The starting design is a 113-residue nanobody that sits against a largely helical surface of its target, KdpE, the OmpR-family response regulator of the KDP operon, from Actinomycetes. Every structure and binding effect described here is computed rather than measured.

Target sequence: MGDLVIDLARKRVAREGTDVRLTPTEWAFLELLARNAGRLVTREQVLREVWGPGYEHESHYLRVYAAQLRRKLEADPARPRHLLTTSGLGYTLEP

Starting binder: DVQLQASGGGSVQAGGSLRLSCVASQNISDEQLMGWYRQVPGSQRERVALILAGYSSYAGSVEGRFTISRDNAKNSIYLQMNNLKPEDSAVYYCRAEFYEDYWGQGTQVTVSS

Residues are numbered sequentially along each chain, without an antibody numbering scheme. The binder's CDR2 residues L50, L52, A53, Y55 and S57 cover a patch formed by target Y55, E58, H60, Y61, V64 and Y65, and framework R47 also reaches target Y55. In CDR3, E97 lies against target T23, P24 and T25 and hydrogen bonds to T25 and Y65, while binder Y99 rests on target R21 and L22. From CDR1, E31 forms a salt bridge with target R71. This design is the first incumbent, the best so far, from which each variant is made and against which it is judged.

L to F at position 52 in the binder is expected to leave affinity about the same. Phenylalanine covers target Y61, V64 and Y65 just as leucine does, so the larger ring finds no new partner. Elsewhere, binder E31 loses its salt bridge and E97 its hydrogen bond to target Y65. Leucine stays.

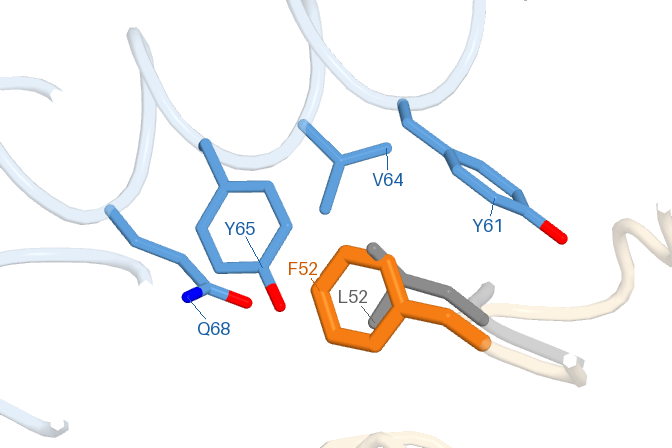
L to F at position 52, with the old side chain in gray, the new one in orange, and target Y61, V64, Y65 and Q68 in blue. Here and below, any dashes link polar atoms that lie close in one sampled model; the text counts only contacts that most of the models share.

The variant with L to N at position 52 keeps roughly the same predicted affinity. The polar asparagine still meets target Y61 and Y65 but no longer V64, and some hydrogen bonds to those tyrosines from other binder residues lapse. Position 52 seems not to depend on a hydrophobic side chain, and the incumbent stands.

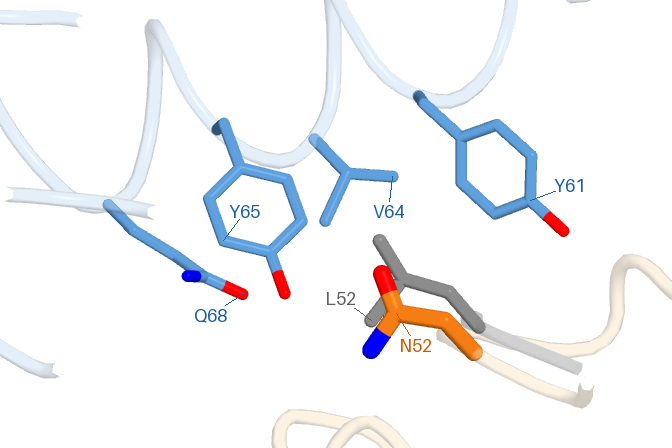
L to N at position 52, beside target Y61, V64, Y65 and Q68.

Applied to the incumbent, Y to F at position 99 is predicted to be binding-neutral. Either ring lies on target R21 and L22, which suggests that the hydroxyl adds little. Binder S57 slips away from target E58 at no apparent cost. The mutation is not kept.

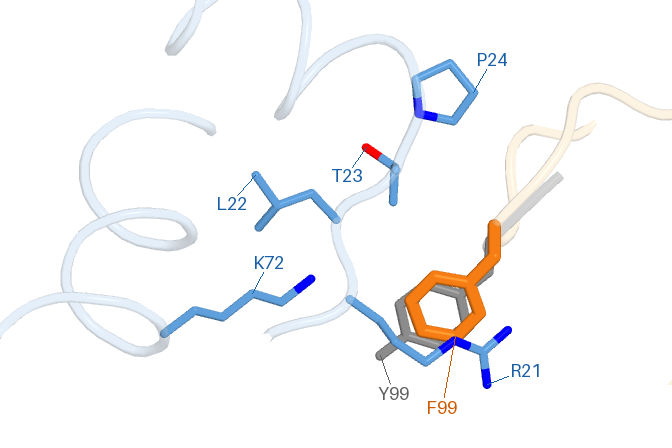
Y to F at position 99, with target R21, L22, T23, P24 and K72.

When L to M at position 52 and Y to W at position 55 are modeled together, the stability of the complex is essentially unaffected. Methionine preserves leucine's contacts. Tryptophan retains only target H60, giving up the tyrosine's packing against Y61 and V64 and a backbone hydrogen bond to Y61. Those contacts may be dispensable, although methionine could be compensating. Neither mutation is retained.

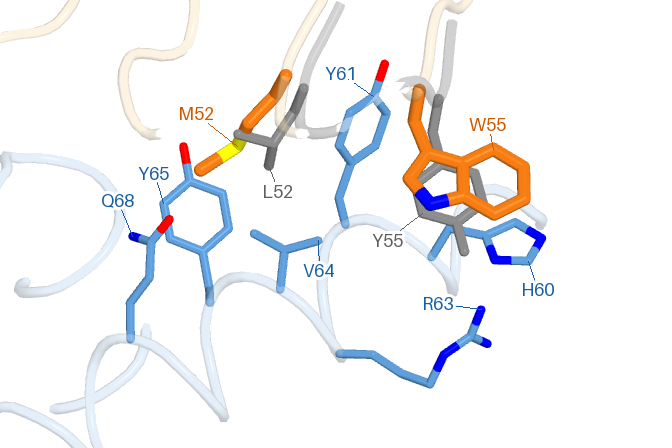
L to M at position 52 and Y to W at position 55, with target H60, Y61, R63, V64, Y65 and Q68.

For this binder, L to E at position 50 is predicted to help binding. Leucine lies against target Y55 and can hydrogen bond to Y61 only through backbone. Glutamate keeps the packing and hydrogen bonds to both tyrosines, whose hydroxyls are natural donors for a carboxylate. Binder R47 also gains a salt bridge with target E58 and a hydrogen bond to the backbone of G54. This polar network plausibly outweighs the contacts that other CDR2 residues lose with target Y61 and E58. The variant becomes the incumbent.

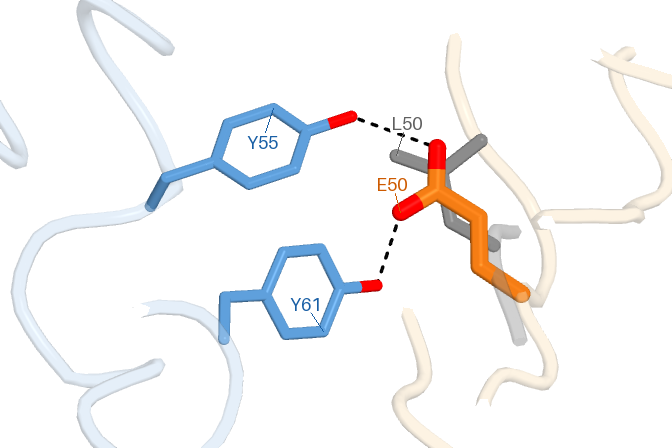
L to E at position 50, beside target Y55 and Y61.

Carrying E to L at position 50 and Y to G at position 55, the modeled complex appears far less stable than the incumbent. Leucine only grazes the target tyrosines that glutamate bonded, and binder R47 loses its bond to target G54. Glycine, having no side chain, gives up the packing on target H60 and V64. Undoing the earlier gain probably explains part of the drop, but the glycine's share cannot be separated. Both mutations are discarded.

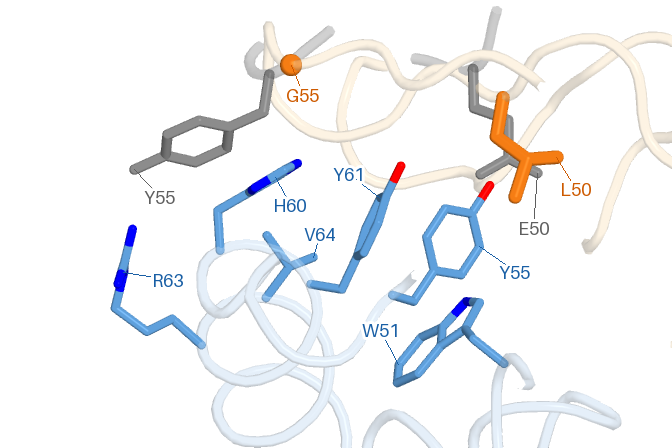
E to L at position 50 and Y to G at position 55, with target W51, Y55, H60, Y61, R63 and V64.

L to I at position 33 with Y to R at position 55 is expected to leave affinity intact. In CDR1, isoleucine touches target Y61 as leucine does in the incumbent. Arginine keeps target H60, loses V64 and brings its positive charge near R63, while binder L52 regains contact with target Y61. These effects may be small or may cancel, and the incumbent is unchanged.

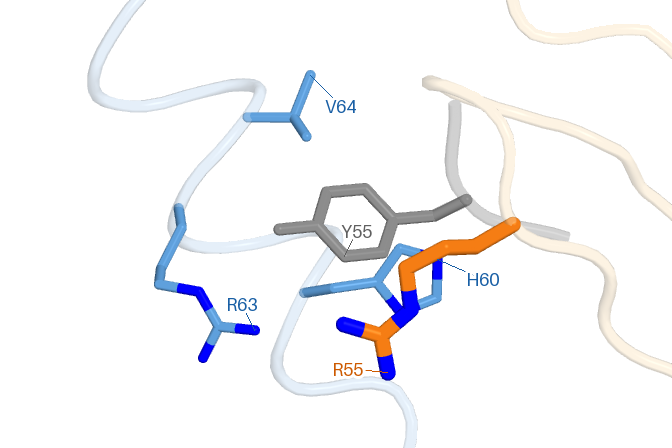
Y to R at position 55, with target H60, R63 and V64.

The variant with L to W at position 33 gains predicted affinity. Where leucine reaches only target Y61, tryptophan spans W51, Y55, Y61 and Y65 and hydrogen bonds to Y61. A broad indole with an NH donor seems to fit this aromatic cluster in a way that the smaller leucine and isoleucine cannot. Binder L52 also picks up target Y61, and binder E97 adds a hydrogen bond to target T23. W33 joins E50 in the incumbent.

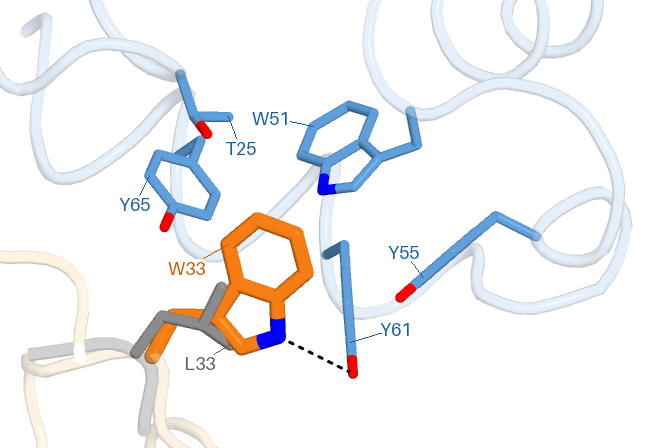
L to W at position 33, with target T25, W51, Y55, Y61 and Y65.

Applied to the incumbent, E to L at position 50 with A to R at position 53 is predicted to disfavor binding strongly. The variant cannot be placed reliably on the target, so there are no new contacts to interpret. Leucine cannot supply glutamate's hydrogen bonds to target Y55 and Y61, and a long, charged arginine may sit poorly where alanine meets target V64, but both explanations are inferences. The pair is dropped.

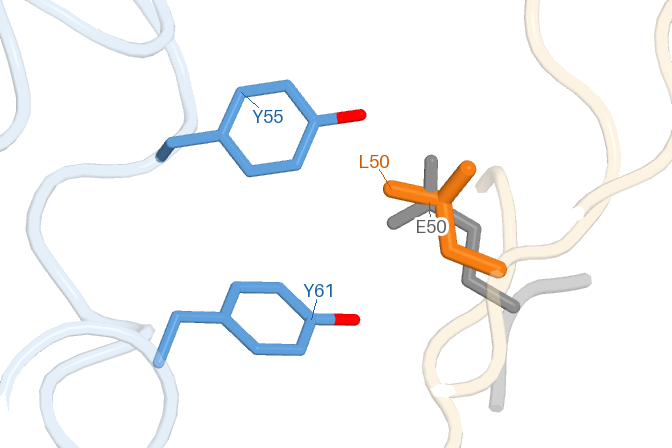
E to L at position 50, beside target Y55 and Y61.

When A to M at position 53 and D to R at position 101 are modeled, the complex is stabilized. Methionine rests on target V64 as alanine does, with more nonpolar surface to offer. In CDR3, aspartate hardly reaches target P24, whereas the longer arginine lies against it and hydrogen bonds to T25. The arginine makes the more visible change, but neither mutation is tested alone, so the gain belongs to the pair. Both pass into the incumbent.

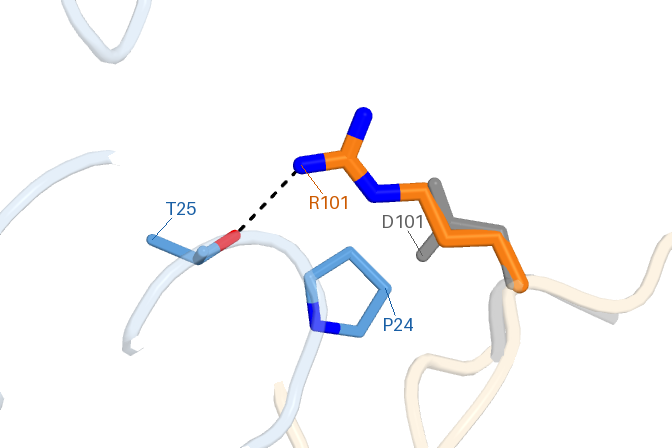
D to R at position 101, beside target P24 and T25.

For this binder, E to I at position 50 with S to T at position 57 is predicted to hinder binding severely. Threonine keeps serine's hydrogen bond to target Y61 and adds contacts with Y55 and E58. Isoleucine, however, merely leans on target Y61, without glutamate's bonds to the tyrosines. Binder W33 also loses its hold on target Y61, and binder R47 its bond to target G54. Disruption of the network around position 50 is a likely cause, though threonine may contribute. Neither mutation is kept.

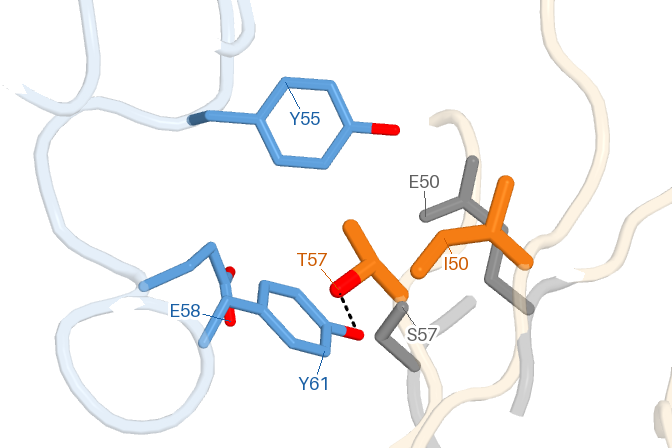
E to I at position 50 and S to T at position 57, with target Y55, E58 and Y61.

Carrying E to Y at position 97, the complex is computed to be much less stable than the incumbent. Glutamate tucks against target T23 and P24 and hydrogen bonds to T23, T25, Y65 and the backbone of T25. No dependable arrangement emerges for the variant. A carboxylate suits the hydroxyls and exposed backbone NH at the start of a helix, and a bulky neutral ring presumably cannot take its place. Glutamate remains.

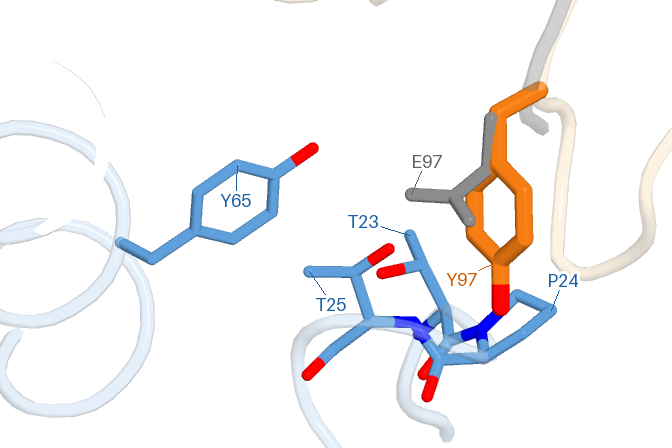
E to Y at position 97, laid onto the incumbent's pose, with target T23, P24, T25 and Y65.

E to M at position 97 is expected to lower affinity sharply. Again the binder's placement is too uncertain to read contacts from. Methionine is flexible and close to glutamate in size, so bulk alone is unlikely to explain both results at this position. The missing carboxylate, with its bonds around target T25, is the common factor. The incumbent holds.

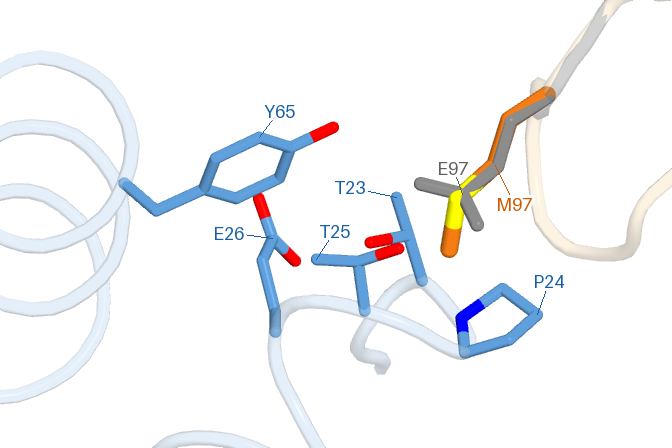
E to M at position 97, laid onto the incumbent's pose, with target T23, P24, T25, E26 and Y65.

The variant with S to D at position 57 loses predicted affinity. Aspartate preserves the hydrogen bond to target Y61 and adds another to H60, but it places a negative charge close to target E58. Repulsion probably costs more than the added bond returns, and serine is retained.

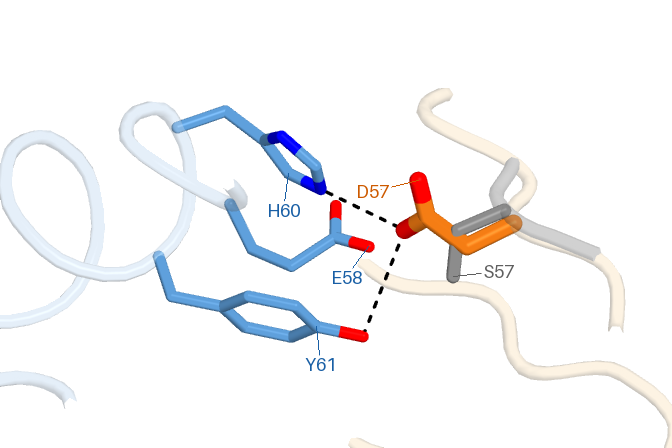
S to D at position 57, with target E58, H60 and Y61.

Applied to the incumbent, E to D at position 100 is computed to be binding-neutral. Both acidic side chains only brush target P24, so shortening this CDR3 residue changes little at the interface. The mutation is not adopted.

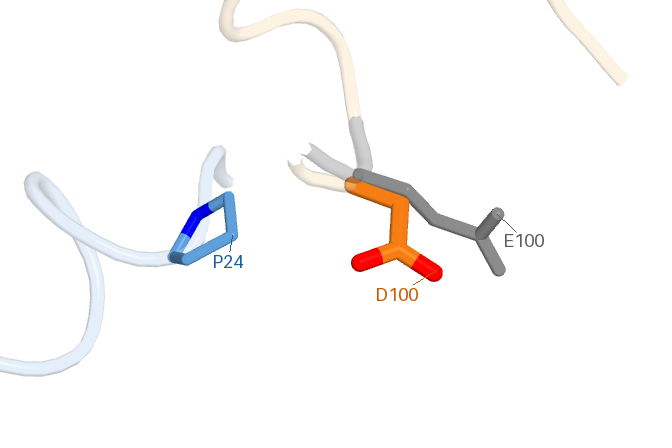
E to D at position 100, near target P24.

When E to S at position 100 is modeled, the complex is about as stable as before. Serine, like glutamate, makes only glancing contact with target P24. Taken with the aspartate result, this suggests that neither length nor negative charge matters much here. The incumbent stays.

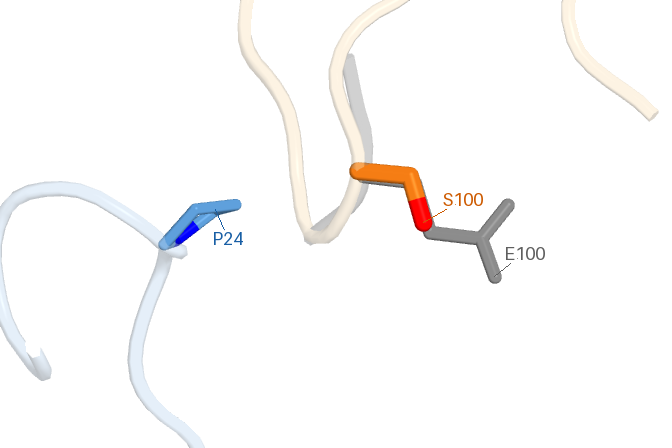
E to S at position 100, near target P24.

For this binder, Y to D at position 99 is predicted to hinder binding. Aspartate abandons target R21 and L22 and scarcely reaches P24, while binder R101 loses its own packing on that proline. Since phenylalanine was tolerated in the starting design, the ring's surface is probably what counts. Tyrosine is kept.

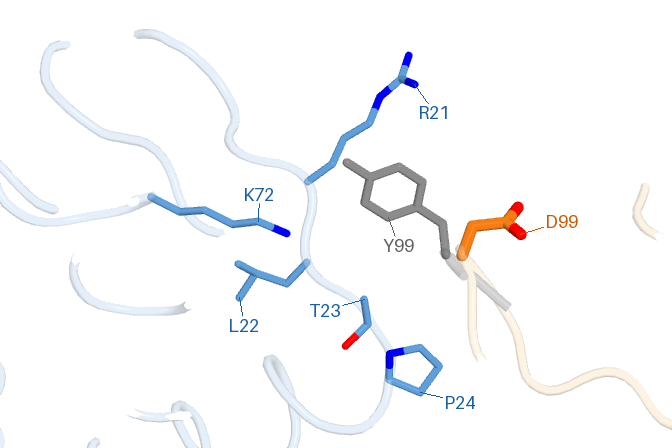
Y to D at position 99, with target R21, L22, T23, P24 and K72.

The best design overall carries L to W at position 33, L to E at position 50, A to M at position 53 and D to R at position 101. It is predicted to bind far better than the starting design, and its interface is modeled with confidence.

Final binder: DVQLQASGGGSVQAGGSLRLSCVASQNISDEQWMGWYRQVPGSQRERVAEILMGYSSYAGSVEGRFTISRDNAKNSIYLQMNNLKPEDSAVYYCRAEFYERYWGQGTQVTVSS

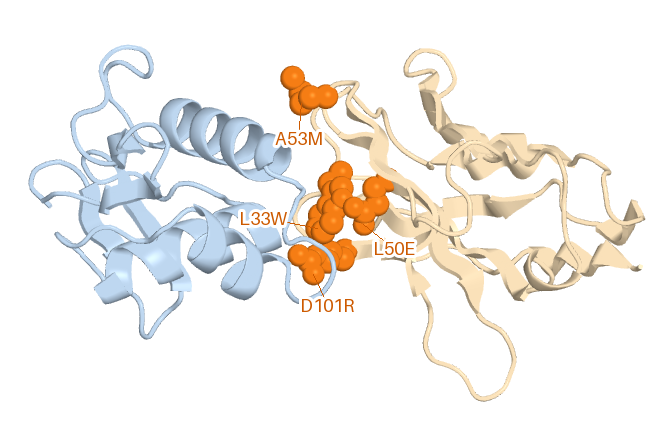
The whole final complex, with the target in pale blue, the binder in pale orange and the side chains that differ from the start as orange spheres.

The predictions favor a binder that treats this target's tyrosines as both packing surfaces and hydrogen-bond partners, with tryptophan at position 33 across the aromatic cluster and glutamate at position 50 bonded to target Y55 and Y61, supported by binder R47. They also favor glutamate at position 97 against target T23 to T25, an aromatic ring at position 99 over target R21 and L22, and a small neutral serine at position 57. Methionine at 53 and arginine at 101 are favored as a pair. Binder positions 52 and 100 tolerate the substitutions tried, and position 55 appears to accept other large side chains. The changes to avoid are replacing either key glutamate with a hydrophobic or aromatic residue, trading the ring at 99 for a short acid, and putting a negative charge at 57, beside target E58.